A helical minibinder against L-threonylcarbamoyladenylate synthase

The starting design is a 77-residue minibinder that lays its second and third helices against L-threonylcarbamoyladenylate synthase from Betaproteobacteria. All structures and binding effects described here are computed predictions, not measurements.

Target sequence: MLTPRIQRKVLTGKILIHPTESCFGLGCHPKNINALKKILIIKKRSKNKSFLLISDKVQKFFRYVSLSEKNLQHISDWPKHTSYLFKKNLRSPMLLSPKKEKIGCRIPDHKKIKRTLENLNFPITSTSANFSGQISLKFWRHCCRKFSSKSCIIMNERVGNYKRPSTIIDFETKKIIRK

Starting binder: FRELRKEAKEVYKEAEKKVKYFEKKYPDNDEVQYLLEELRDYMRYLAKFVKERDEEDVREIIDLIRDVMADLEKIDQ

Folding the sequences together gives this model.
């Protein structure tokens, strides 16, 4: 029911506040520079900080990262709670990953956001829903108090029970960057 | 709105030409085929937003359509 409204709002520059396995996230269309800047302002983040991308399947990251057919053979089953770093391609906006060659991608292990992502023909950006120096938000009602309905669309869903940040693995080198 | 509708019409026709060109030239390129899927989806939204006369949404989706076409051109280079 709400998925067509969410798709339109994201396409037209709204920030999606969505559940994850642990807390709420903030996301927008990766090509909408104004929306990306709004997220940076909300989080009081330096423009030098990178965004994660999320989607329901690896193929939706092709626009933004360099993946070959041979690489696809090695991503038969995306590990739970894991972000991969991939090399950016020339089509990625600079603001997604300033001054870095790589960008993080993740397939969330949460039914509601995964279903929303399945209905999009593009990935969205994602970062934890918190203000600088504050604890991440875990409840819909707290998100409603903190975020404007003019610029955001907030999914009325529960977050999952996973309490650790995602593992980060460099896809090319297979090195664990963060456990 | 009349000028924006004219612009939207031109963008839609350009996008149709790009879809036909890239489908024919790159039928087995997965990256192109996923970009074309995205482009076709945005074209449907453009037509919808023009019919609704939603000026802000029309401007936003035009920008997205142009951005997909630019990415397709980079592959063709």
């Amino acid at each position: 029911m709400l998925t067509p409204r969410i798709q339109r709002k994201v396409l037209t520059g709204k920030i999606l506040i969505h559940p994850t396995e642990s807390c709420f996230g903030l996301g927008c269309h990766p090509k909408n520079i104004n929306a990306l800047k709004k997220i940076l302002i909300i989080k009081k983040r330096s423009k030098n900080k990178s965004f994660l991308l999320i989607s329901d399947k690896v193929q939706k990251f092709f626009r933004y990262v360099s993946l070959s057919e041979k690489n696809l053979q090695h991503i038969s089953d995306w590990p739970k709670h894991t972000s991969y770093l991939f090399k950016k391609n020339l089509r990625s906006p600079m603001l997604l990953s300033p001054k870095k060659e790589k960008i993080g991608c993740r397939i969330p292990d949460h039914k509601k956001i995964k279903r929303t992502l399945e209905n999009l023909n593009f990935p969205i950006t994602s970062t934890s829903a918190n203000f600088s120096g504050q604890i991440s938000l875990k409840f819909w009602r707290h998100c409603c108090r903190k975020f404007s309905s003019k610029s955001c669309i907030i999914m009325n869903e529960r977050v999952g029970n996973y309490k650790r940040p995602s593992t980060i693995i460099d896809f090319e080198t297979k090195k664990i960057i963060r456990k | 709105f009349r000028e924006l509708r004219k612009e939207a019409k031109e963008v839609y026709k350009e996008a149709e030409k790009k879809v036909k060109y890239f489908e024919k030239k790159y039928p087995d390129n997965d990256e192109v085929q996923y970009l074309l899927e995205e482009l076709r989806d945005y074209m449907r939204y453009l037509a919808k937003f023009v019919k609704e006369r939603d000026e802000e949404d029309v401007r936003e989706i035009i920008d997205l359509i142009r951005d997909v076409m630019a990415d397709l051109e980079k592959i063709d280079q």

The site is rich in positive charge. Binder Glu38, Asp67 and Asp71 form salt bridges with target Arg63, and both aspartates also pair with target Lys31. At one end, binder Glu31 pairs with target Arg91; at the other, binder Glu52, Asp54 and Asp57 surround target Arg8. Binder Tyr42, Tyr45, Phe49 and Leu64 cover the surface around target Leu11 and Thr12. This design is the first baseline, and a mutant replaces the baseline only by outranking it.

1. Binder Asp71 to Ser, in helix 3, ranks far worse. The aspartate pairs with target Lys31 and Arg63 and rests against Arg91, whereas serine only touches Arg63. Two salt bridges elsewhere also disappear. Removing a negative charge from this basic cluster is the likely cost.

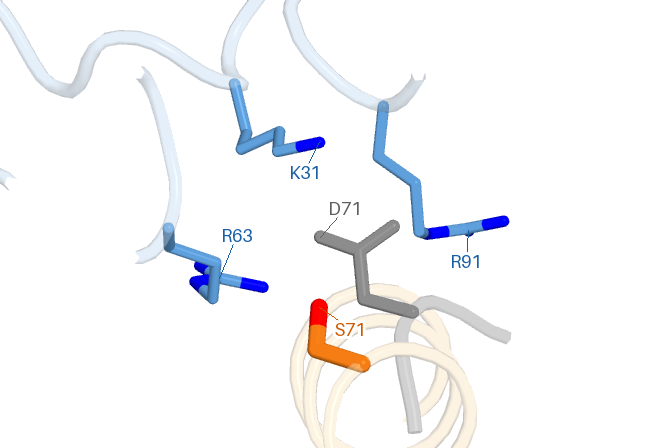
Binder Asp71 to Ser, with the old side chain in gray, the new one in orange, and target Lys31, Arg63 and Arg91 in blue. Only one of the repeated predictions is pictured each time, with dashes for its possible hydrogen bonds; the text follows the consensus of the predictions, so the two can differ.

2. Binder Glu38 to Met, in helix 2, is predicted to weaken binding greatly. Glutamate lies against target Arg63 and forms a salt bridge with it. Methionine has similar reach but no charge, and the mutant cannot be placed reliably on the target, suggesting that the ion pair helps anchor the binder.

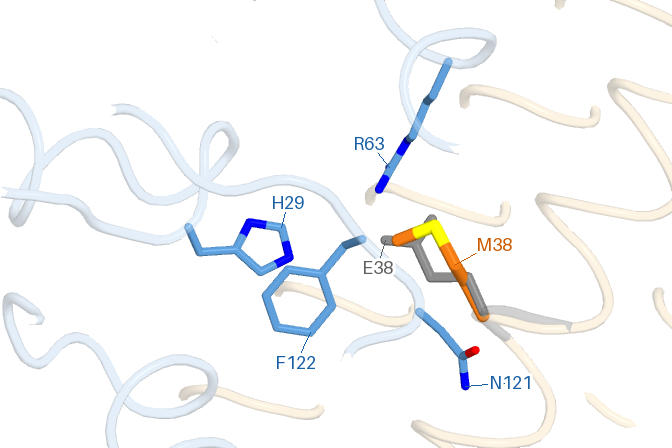
Binder Glu38 to Met, overlaid on the baseline pose, with target His29, Arg63, Asn121 and Phe122.

3. Binder Glu38 to Phe is strongly disfavored by the calculation. An aromatic ring can in principle stack on an arginine, but no dependable binding arrangement emerges. The ring apparently cannot stand in for the salt bridge to target Arg63.

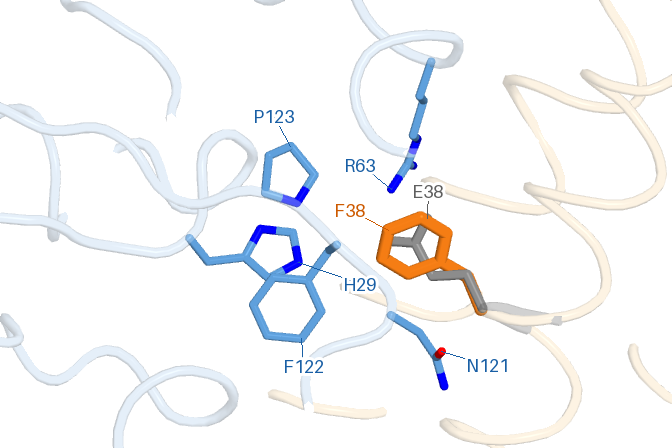
Binder Glu38 to Phe, overlaid on the baseline pose, with target His29, Arg63 and Phe122.

4. Binder Val68 to Leu, in helix 3, leaves the ranking about the same. Valine only grazes target Arg63, and the longer leucine packs against it. That gain may be offset by two lost hydrogen bonds, from binder Asp41 to target Asn121 and from binder Asp67 to target Arg63.

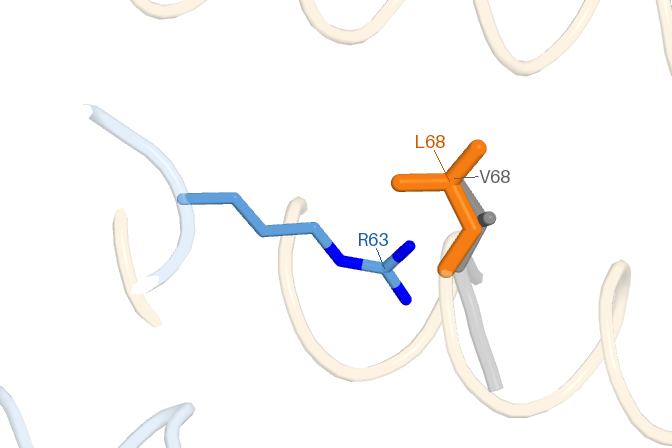
Binder Val68 to Leu beside target Arg63.

5. Binder Glu31 to Lys, in helix 2, ranks better. The glutamate's salt bridge to target Arg91 gives way to packing against target Phe62 and a hydrogen bond to the backbone of target Leu67. Arg91 now pairs with binder Asp67 and Asp71, although Asp71 loses its bridge to target Lys31. The benefit may come from the lysine's own contacts or from freeing the arginine for helix 3. The mutation is carried forward into the baseline.

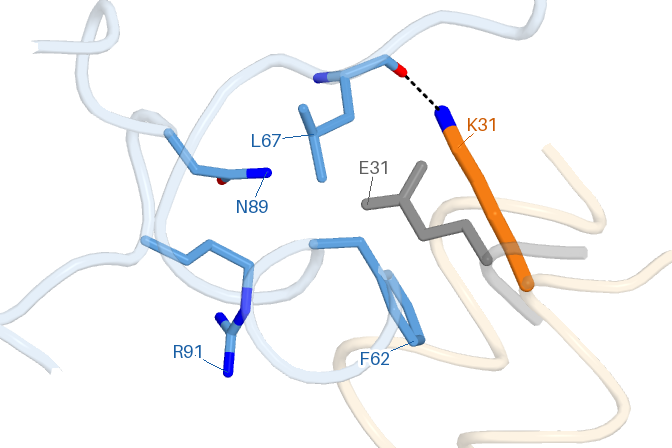
Binder Glu31 to Lys with target Phe62, Leu67, Asn89 and Arg91.

6. With binder Lys74 to Glu, in helix 3, the modelled interaction is essentially unchanged. Both side chains lie against target Arg91. The glutamate brings a complementary charge but forms no salt bridge, and the baseline keeps its lysine.

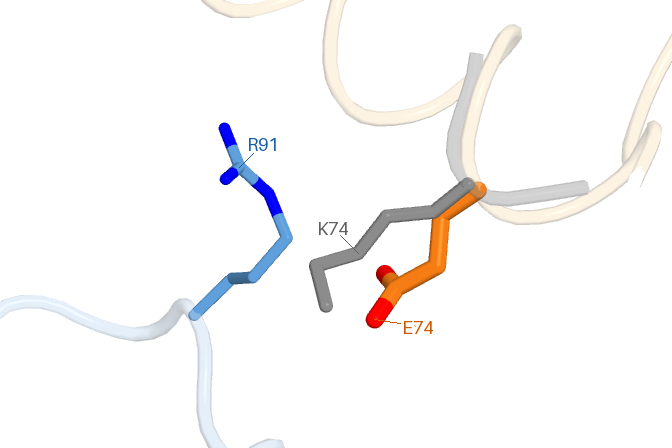
Binder Lys74 to Glu beside target Arg91.

7. Binder Asp71 to Gly makes the modelled interaction much weaker. The salt bridges to target Arg63 and Arg91 vanish, and binder Asp67 loses its backbone hydrogen bonds with both. Glycine may also loosen the helix, but the missing carboxylate is the explanation that fits serine as well.

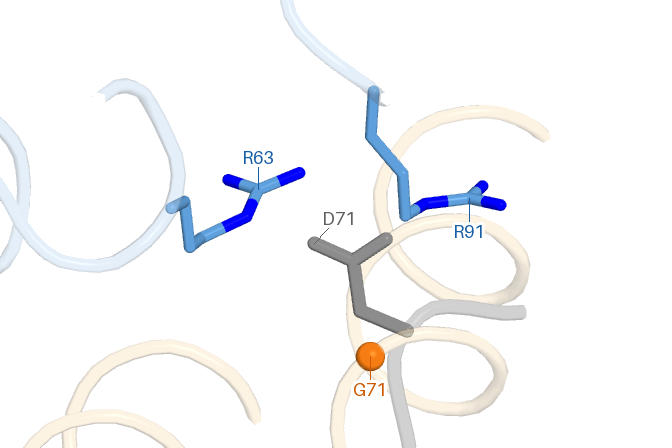
Binder Asp71 to Gly with target Arg63 and Arg91.

8. Binder Phe49 to Arg, in helix 2, ranks worse. The phenyl ring covers target Arg8 and Thr12. The mutant docks differently, with its arginine just brushing target Gln134. Losing the ring and setting a positive charge beside Arg8 plausibly disfavors the original placement.

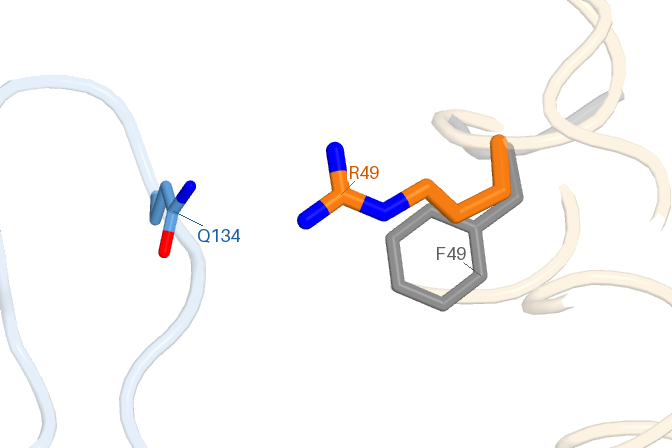
Binder Phe49 to Arg with target Gln134, the baseline binder overlaid on the mutant's pose.

9. Binder Glu38 to Arg ranks far below the baseline. The salt bridge to target Arg63 is no longer possible, and the binder's position becomes uncertain. In the baseline arrangement, this reversal would presumably turn attraction into repulsion.

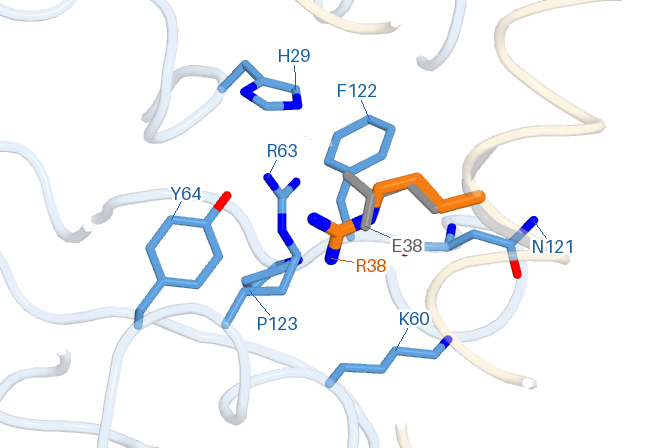
Binder Glu38 to Arg, overlaid on the baseline pose, with target His29, Lys60, Arg63 and Tyr64.

10. Binder Leu64 to Phe, in helix 3, is neither favored nor disfavored by the calculation. Leucine touches target His29, while the ring also reaches target Leu11 and Lys31. Binder Asp57 loses its bridge to target Arg8, and the broader packing brings no net advantage.

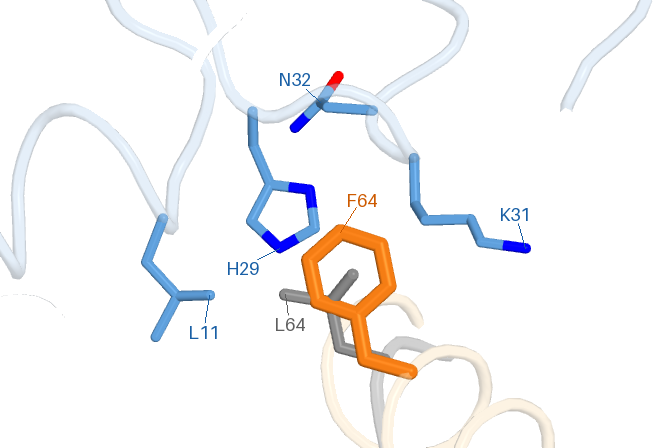
Binder Leu64 to Phe with target Leu11, His29, Lys31 and Asn32.

11. Binder Asp41 to Val, in helix 2, ranks level with the baseline. A hydrogen bond to target Asn121 is exchanged for packing against Asn121 and target Gln7, and binder Arg44 gains a hydrogen bond to Gln7. Either polar or nonpolar contact seems adequate here.

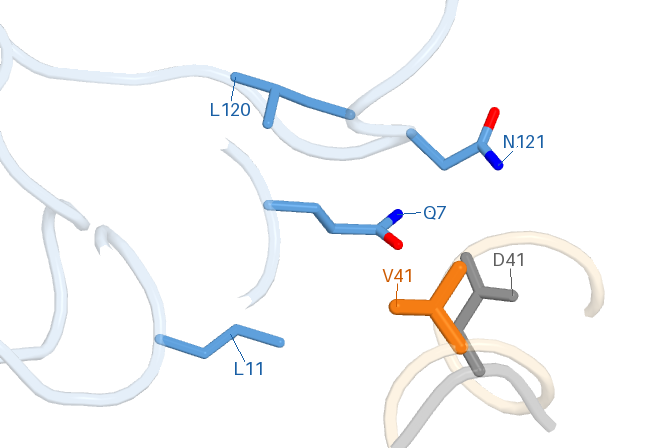
Binder Asp41 to Val with target Gln7, Leu11, Leu120 and Asn121.

12. Binder Lys48 to Arg, in helix 2, has little effect on predicted binding. Both residues hold a positive charge near target Arg8, so any repulsion probably persists.

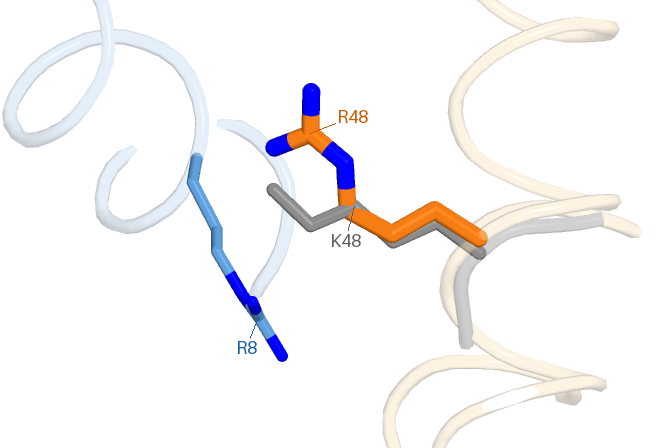
Binder Lys48 to Arg beside target Arg8.

13. Binder Glu38 to Tyr is predicted to weaken binding sharply. Tyrosine can form hydrogen bonds but cannot reproduce the salt bridge to target Arg63, and no reliable complex results. All four replacements tried here lack a negative charge, which points to the carboxylate as the feature that matters.

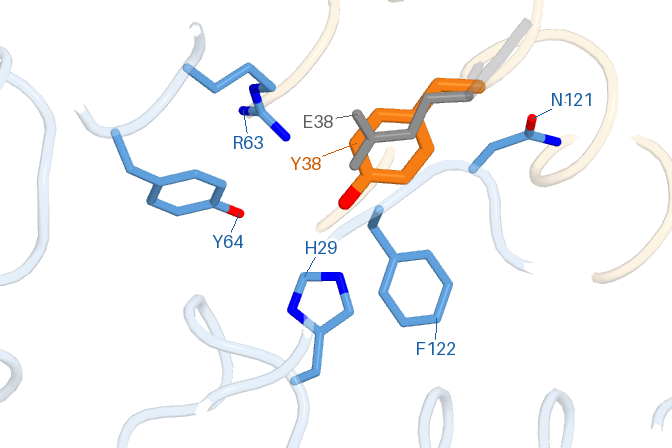
Binder Glu38 to Tyr, overlaid on the baseline pose, with target His29, Arg63, Tyr64 and Phe122.

14. Binder Glu60 to Arg, in helix 3, is predicted to strengthen binding. Glutamate forms a hydrogen bond with target Asn32; arginine instead lies against target Thr12 and bonds to its backbone. Binder Leu64 gains contact with target Lys31, while binder Asp57 loses its bridge to target Arg8. Arginine's length and hydrogen-bond donors probably suit a backbone carbonyl at the end of the target helix. This mutant becomes the baseline.

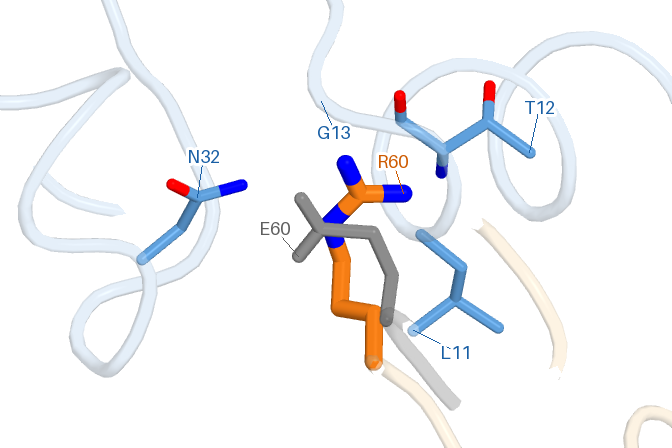
Binder Glu60 to Arg with target Leu11, Thr12, Gly13 and Asn32.

15. Binder Tyr45 to Phe, in helix 2, ranks about the same. Either ring packs against target Gln7, Arg8 and Leu11, so the hydroxyl appears dispensable.

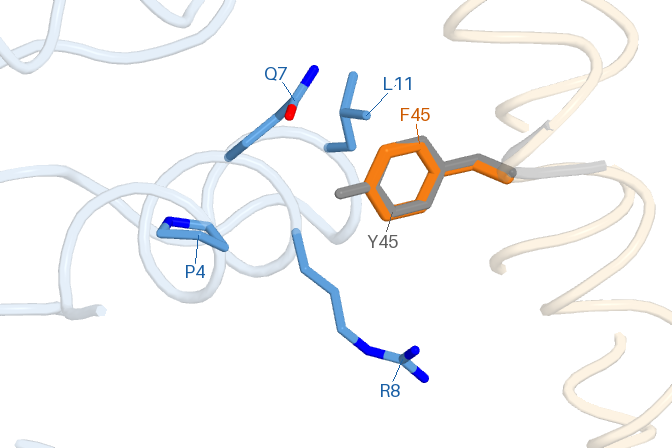
Binder Tyr45 to Phe with target Pro4, Gln7, Arg8 and Leu11.

16. With binder Asp30 to Leu, in helix 2, predicted binding holds steady. Aspartate scarcely reaches target Phe62, whereas leucine meets target Leu72, as does the neighboring binder Lys31 in this mutant. The contacts do not explain why the added packing brings no gain.

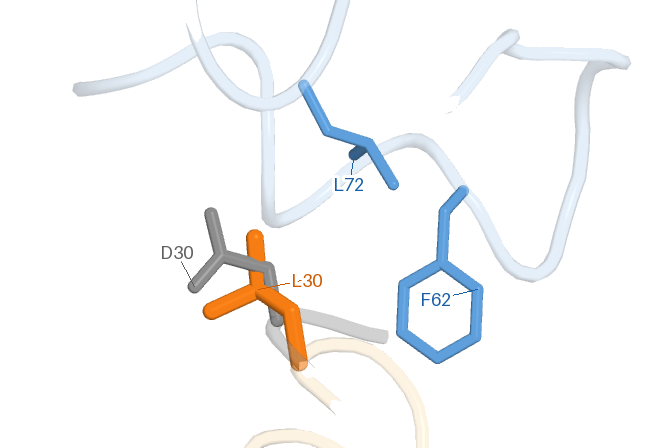
Binder Asp30 to Leu with target Phe62 and Leu72.

17. Binder Lys74 to Glu, now on the baseline carrying Arg60, leaves the ranking essentially unchanged. Lysine rests against target Arg91, while glutamate makes only a glancing contact. Again the opposite charges form no salt bridge, and the mutation is not kept.

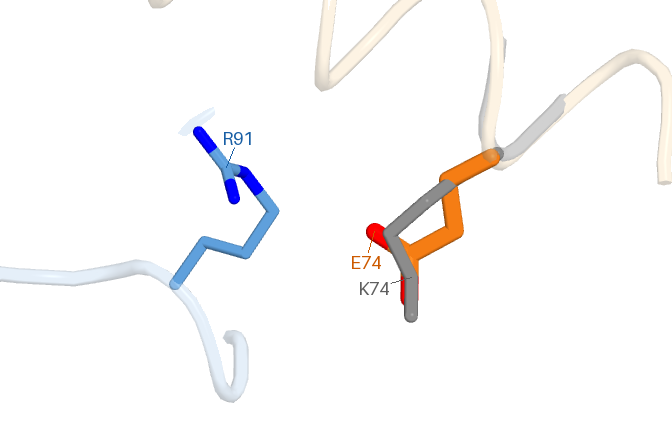
Binder Lys74 to Glu next to target Arg91.

The best design carries two mutations, Glu31 to Lys and Glu60 to Arg. It ranks far better than the start, and its interface is predicted with confidence. In this model binder Lys31 still lies against target Phe62, though its hydrogen bond to target Leu67 is absent.

Final binder: FRELRKEAKEVYKEAEKKVKYFEKKYPDNDKVQYLLEELRDYMRYLAKFVKERDEEDVRRIIDLIRDVMADLEKIDQ

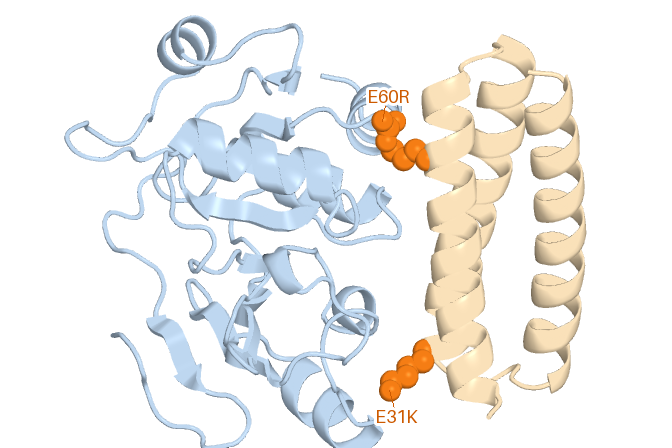
The final complex, with the target in pale blue, the binder in pale orange, and the mutated binder side chains Lys31 and Arg60 as orange spheres.

The predictions favor a binder that meets the target's central arginines with carboxylates: Glu38 facing target Arg63, and Asp71 facing target Arg63 and Arg91. Binder Asp67 shares this network, and binder Tyr34 and Tyr42 supply packing, though none of these three is tested by mutation. Around target Arg8, Leu11 and Thr12, aromatic rings fit well: binder position 45 accepts Tyr or Phe, and position 49 prefers Phe to Arg.

Despite the basic site, the calculation prefers long, positive side chains to glutamate at two flanking binder positions: Lys31 against target Phe62, and Arg60 reaching the backbone of target Thr12. Extra nonpolar contact at binder positions 30, 41, 64 and 68 is tolerated without predicted gain, as is charge reversal at 74. The changes to avoid, by these predictions, are arginine at binder position 49 and, above all, loss of the acid at position 38 or 71.